Substitutions in a minibinder for a viral TRX family protein

The starting design was a helical minibinder of 80 residues, modelled against a TRX (thioredoxin) family protein from unclassified Caudoviricetes. Nothing here was measured: all structures and binding effects are predictions.

Target sequence: MNILKFSAQWCMPCKMMKPIFKEVSKDEKYKNIDFIEIDIEDENLIKKFNITPNDLCTKYSIRNIPTLIIVDDDLNEVGKMVGGADKNKITNFIDTTLNQKGE

Starting design: SERERYAELIRDLLRRFERLVREMPEDPEARRRFERFRRRWERIKGGDAEALRRFYEEEGEVIQRLWFRRLRRRAERRRQ

The binder lay with its first and third helices against the target. Its Leu13, Arg16, Ile63, Gln64 and Trp67 surrounded Trp10 in a target loop, while its Tyr6 and Tyr56 met target Met12. Farther along the third helix, Phe68 rested against target Ile40 and the loop from Ile62 to Ile65, and Leu71 met target Asn54. Salt bridges joined binder Arg16 to target Glu41 and binder Arg78 to target Asp55. Each step was made on the best design so far, called the template, and compared with it.

The first step combined Tyr56→His and Arg72→Gln, and computed binding stayed about level. Histidine kept the contact with target Met12 but lost tyrosine's hydrogen bond to the backbone of target Trp10, while glutamine gave up a faint contact with target Arg63. Neither lost interaction seemed essential, and the template was unchanged.

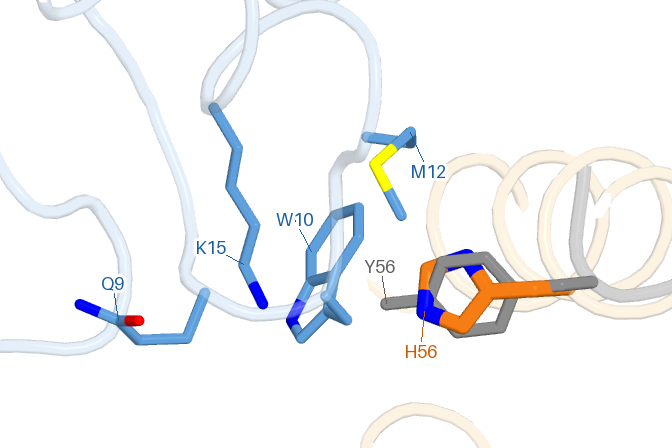
Tyr56→His is shown with target Gln9, Trp10, Met12 and Lys15, with the old side chain in gray, the new one in orange and target residues in blue. The close-ups each come from a single predicted structure, whose polar contacts are dashed; the description keeps to bonds found in a majority of the models.

Arg74→Met, in the third helix, made no appreciable predicted difference and was not kept. Arginine had only grazed target Glu43 and Asn54, and methionine grazed Asn54, so there was probably little to lose. Elsewhere, binder Glu23 came near the similarly charged target Glu43.

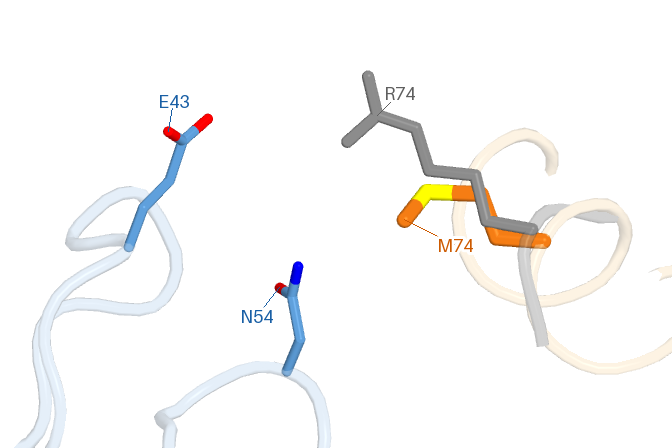
Arg74→Met is shown with target Glu43 and Asn54.

Pairing Tyr6→Val with Phe68→Tyr brought a large predicted loss. The binder could no longer be placed reliably, leaving no new contacts to inspect. Valine may have fallen short of target Met12, or the added hydroxyl may have suited the target isoleucines around position 68 poorly. The effects could not be separated, and both substitutions were dropped.

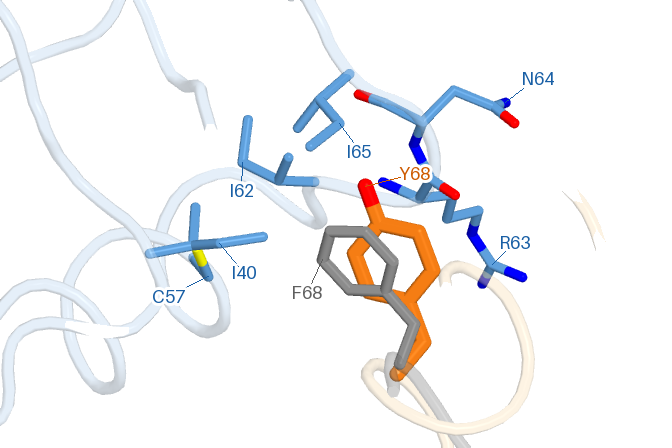
Phe68→Tyr is shown with target Ile40, Cys57, Ile62, Arg63, Asn64 and Ile65.

With Phe68→Met alone, the design was expected to be a much weaker binder and was set aside. No dependable bound arrangement emerged. Methionine is hydrophobic but flexible, which suggested that the surface formed by target Ile40 and the Ile62 to Ile65 loop needed the shape of a flat, rigid ring.

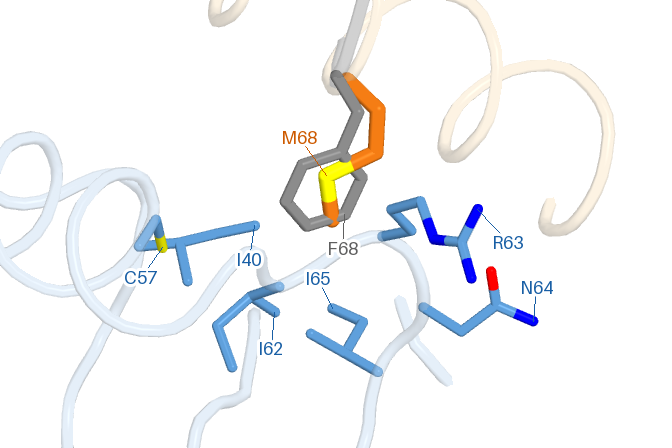
Phe68→Met is shown with target Ile40, Cys57, Ile62, Arg63, Asn64 and Ile65.

Next came Ala51→Val and Ala75→Glu, both in the third helix, and computed binding went up. Position 51 had no lasting target contact before or after. Ala75 had just reached target Thr58, whereas the longer glutamate lay against it and formed a hydrogen bond. That made Glu75 the likelier contributor, although neither substitution was tested alone. Both entered the template.

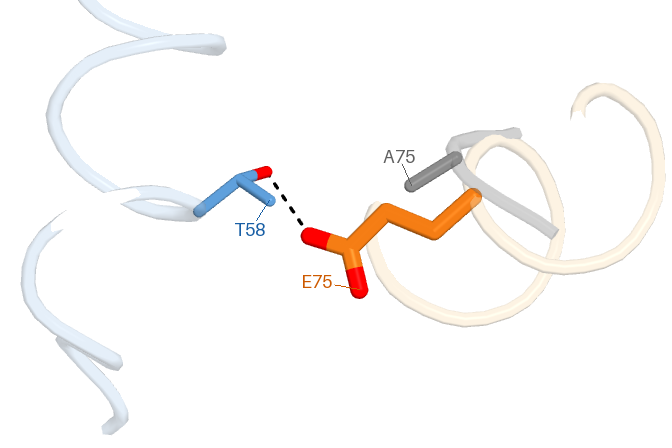
Ala75→Glu is shown with target Thr58.

Phe68→Glu was computed to be strongly unfavorable, so phenylalanine stayed. The binder's placement again became uncertain. A carboxylate is costly to remove from water, and it was probably a poor replacement for a ring lying among target Ile40, Ile62 and Ile65.

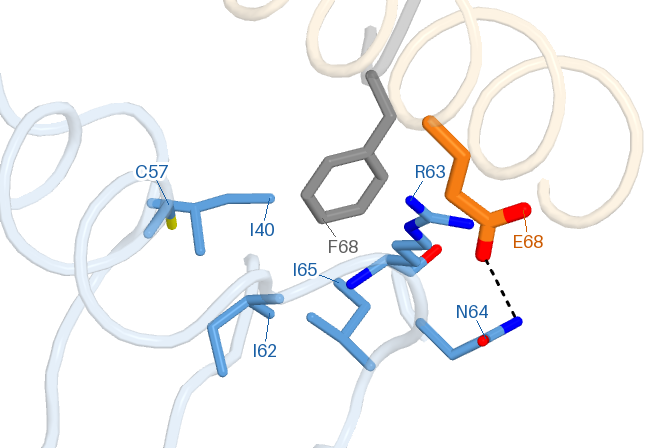
Phe68→Glu is shown with target Ile40, Cys57, Ile62, Arg63, Asn64 and Ile65.

Tyr56→Trp was expected neither to help nor to hurt. In the current template, tyrosine touched target Met12 and hydrogen bonded to target Lys15 and the backbone of Gln9. Tryptophan lay against Met12 and Lys15 without those bonds, perhaps an even trade of polar contacts for a broader ring. The template kept tyrosine.

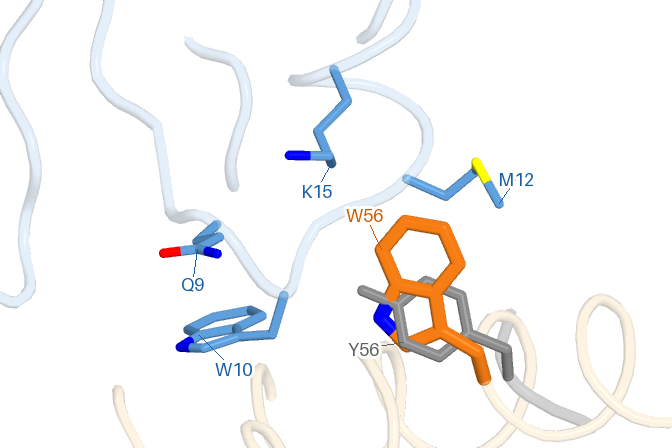
Tyr56→Trp is shown with target Gln9, Trp10, Met12 and Lys15.

Tyr56→Phe produced a large predicted gain and was carried forward. Removing the hydroxyl ended the hydrogen bonds, and the ring settled against target Trp10, Met12 and Lys15, although binder Gln64 lost its packing against target Ile65. Tyrosine, histidine and tryptophan all carry a polar group, so a plausible reading was that this patch preferred a wholly nonpolar ring. A hydrogen bond does not always repay the cost of taking its partners out of water.

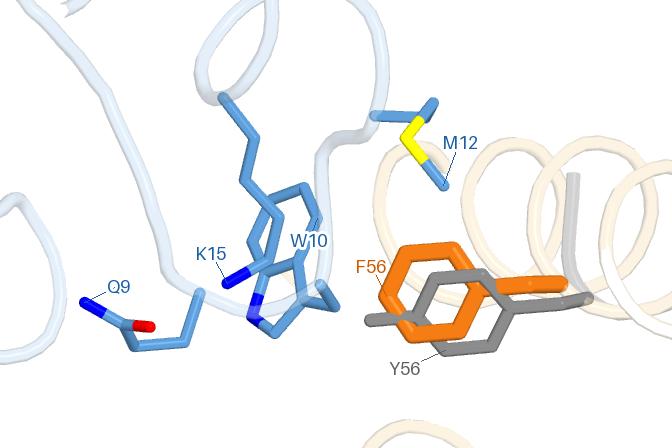
Tyr56→Phe is shown with target Gln9, Trp10, Met12 and Lys15.

After Trp67→Met, computed binding went down sharply, and the substitution was discarded. Tryptophan had spanned target Trp10 and Ile40, while the methionine variant gave no trustworthy complex. A slender side chain probably could not replace that broad aromatic face.

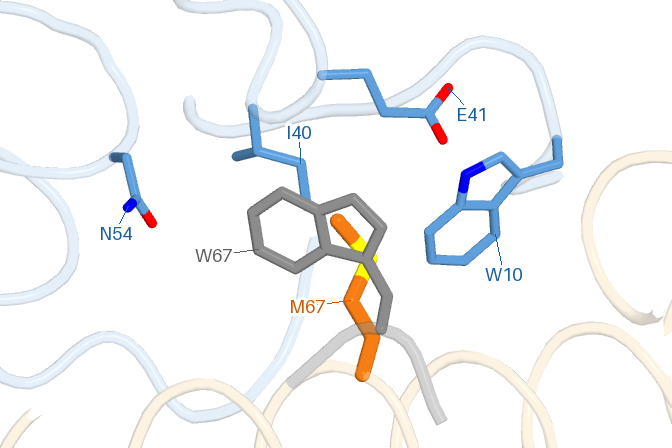
Trp67→Met is shown with target Trp10, Ile40, Glu41 and Asn54.

Gly60→Tyr, in the third helix, was expected to hurt considerably. Glycine had only brushed target Trp10, whereas tyrosine reached target Trp10, Cys11 and Pro13 and hydrogen bonded to the Ile65 backbone. However, binder Phe56 lost contact with target Trp10 and Lys15, and binder Arg16 shifted from target Gln9 to Trp10. The added bulk apparently disturbed better packing nearby, and glycine was retained.

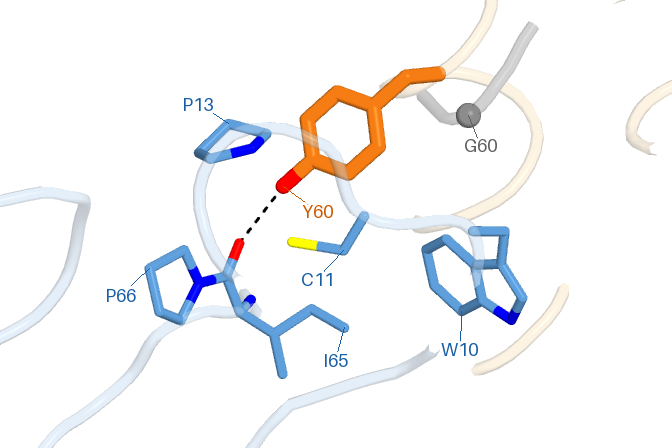
Gly60→Tyr is shown with target Trp10, Cys11, Pro13, Ile65 and Pro66.

Together, Arg19→Ile and Gln64→Phe were computed to be highly unfavorable, and neither was kept. Arg19, in the first helix, had formed a salt bridge with target Glu41. Gln64 had touched target Trp10 and Asn64 and hydrogen bonded to the Ile65 backbone. The new side chains could make neither polar interaction, but with paired changes and no reliable placement, the cause remained open.

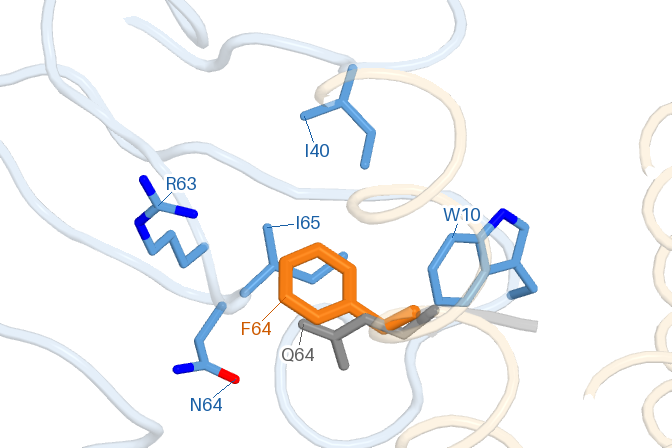
Gln64→Phe is shown with target Trp10, Ile40, Arg63, Asn64 and Ile65.

The design carrying Phe56→Tyr and Glu75→Phe was expected to be a far weaker binder, so the template stood. Tyrosine still touched target Trp10 and Met12 but exchanged packing against Lys15 for a hydrogen bond. Phe75 stayed against target Thr58 without glutamate's hydrogen bond. Reversing the earlier gain at position 56 could have explained much of the loss, leaving the role of Phe75 unclear.

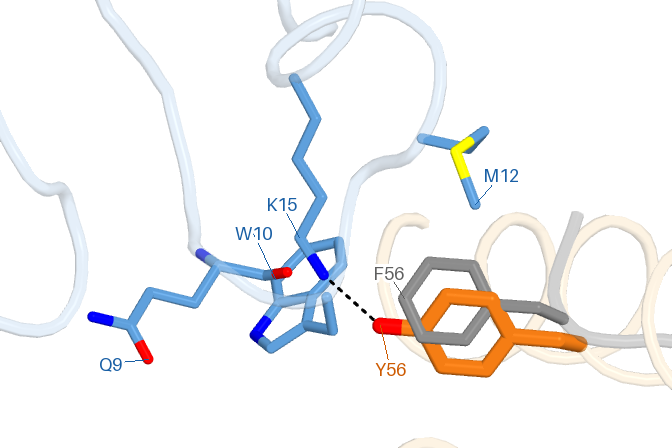
Phe56→Tyr is shown with target Gln9, Trp10, Met12 and Lys15.

Phe56→Tyr was then paired with Trp67→Tyr, giving a large predicted loss. Tyr56 kept target Met12 and bonded to the Gln9 backbone but left Trp10 and Lys15. Tyr67 retained target Trp10 and Ile40, reached Glu41, and added hydrogen bonds to Asn54 and the Ile40 backbone. Those bonds did not rescue the pair, which was dropped, though the reversal at position 56 prevented a separate verdict on Tyr67.

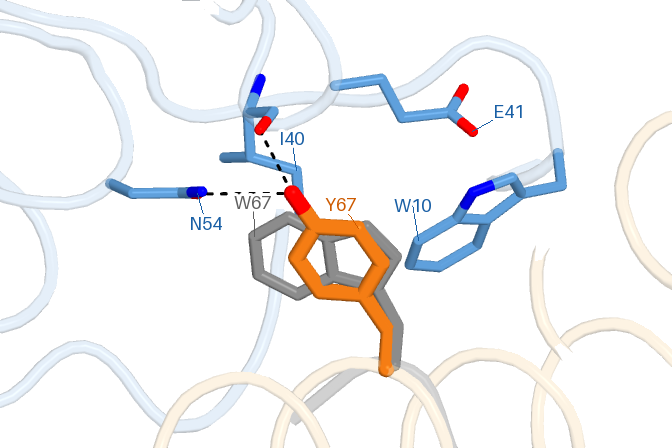
Trp67→Tyr is shown with target Trp10, Ile40, Glu41 and Asn54.

Ile63→Phe was computed to be favorable and joined the template. Both side chains touched target Trp10, but an aromatic ring may have fitted its indole better. The neighbors also adjusted: binder Gln64 regained packing against target Ile65, and binder Trp67 gained contact and a hydrogen bond with target Glu41, while binder Arg16 left target Gln9. Part of the benefit may therefore have been indirect.

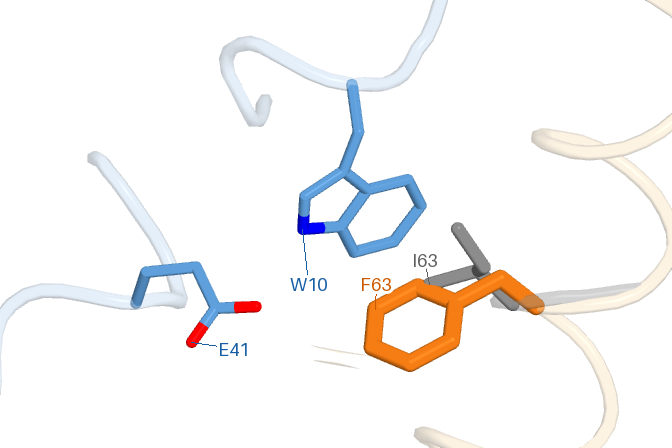
Ile63→Phe is shown with target Trp10 and Glu41.

Arg19→Lys left computed binding essentially where it was. In this template Arg19 had no persistent target contact, and lysine, with the same charge, made none either. Arginine remained.

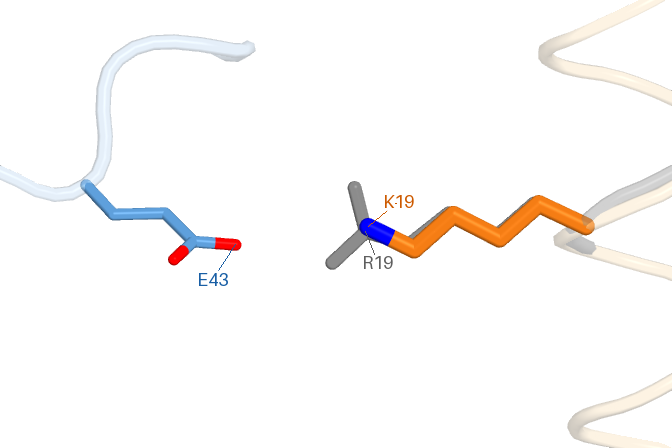
Arg19→Lys is shown with target Glu43.

Glu57→Asp, in the third helix, yielded neither a predicted gain nor a loss and was not adopted. Both acidic side chains lay against target Met12, suggesting that this contact tolerated a shorter residue.

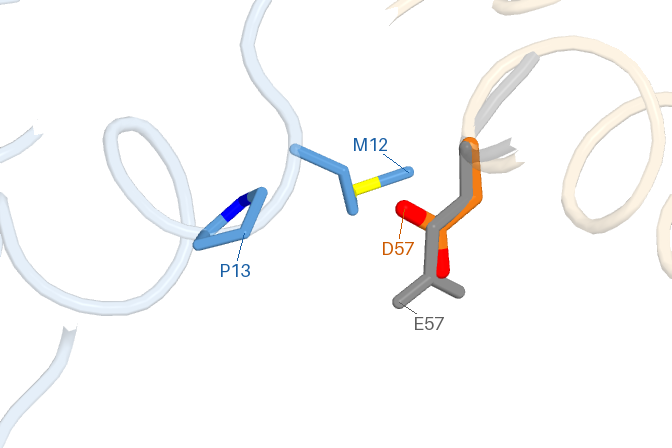
Glu57→Asp is shown with target Met12 and Pro13.

Leu71→His with Glu75→Tyr was computed to be roughly neutral. Histidine kept leucine's contact with target Asn54, reached Cys57, and hydrogen bonded to Asn54 and Thr58. Tyrosine stayed against target Thr58 but lost glutamate's hydrogen bond. The changes may have offset each other, or each may have mattered little, and neither was retained.

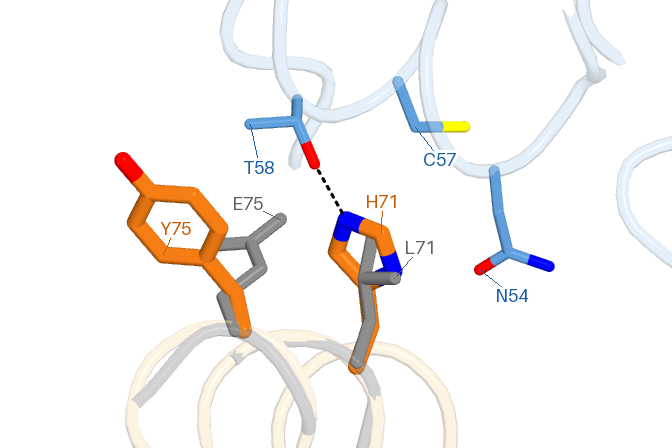
Leu71→His and Glu75→Tyr are shown with target Asn54, Cys57 and Thr58.

The best design overall carried Ala51→Val, Tyr56→Phe, Ile63→Phe and Ala75→Glu. It was expected to be a much stronger binder than the starting design, and its interface was predicted with confidence.

Final design: SERERYAELIRDLLRRFERLVREMPEDPEARRRFERFRRRWERIKGGDAEVLRRFFEEEGEVFQRLWFRRLRRREERRRQ

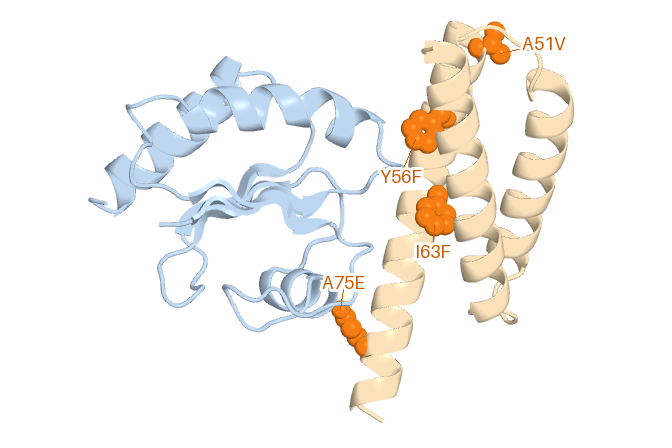
The final complex is shown with the target in pale blue, the binder in pale orange and the side chains that differ from the start as orange spheres.

For this target, the predictions favored an aromatic face on the binder's third helix: Phe56 against target Trp10 and Met12, Phe63 against Trp10, Trp67 across Trp10 and Ile40, and Phe68 against Ile40 and the Ile62 to Ile65 loop. Polar contacts accompanied that face, from binder Gln64 to the target Ile65 backbone, Glu75 to target Thr58, Arg16 to target Glu41 and Arg78 to target Asp55, although their separate contributions were not established. Binder positions 19, 57 and 74 tolerated lysine, aspartate and methionine, respectively. The predictions argued against polar rings in place of Phe56, a bulky residue in place of Gly60, and nonaromatic replacements at 67 or 68. Overall, they favored well-fitted, largely nonpolar rings over simply adding contacts or hydrogen bonds.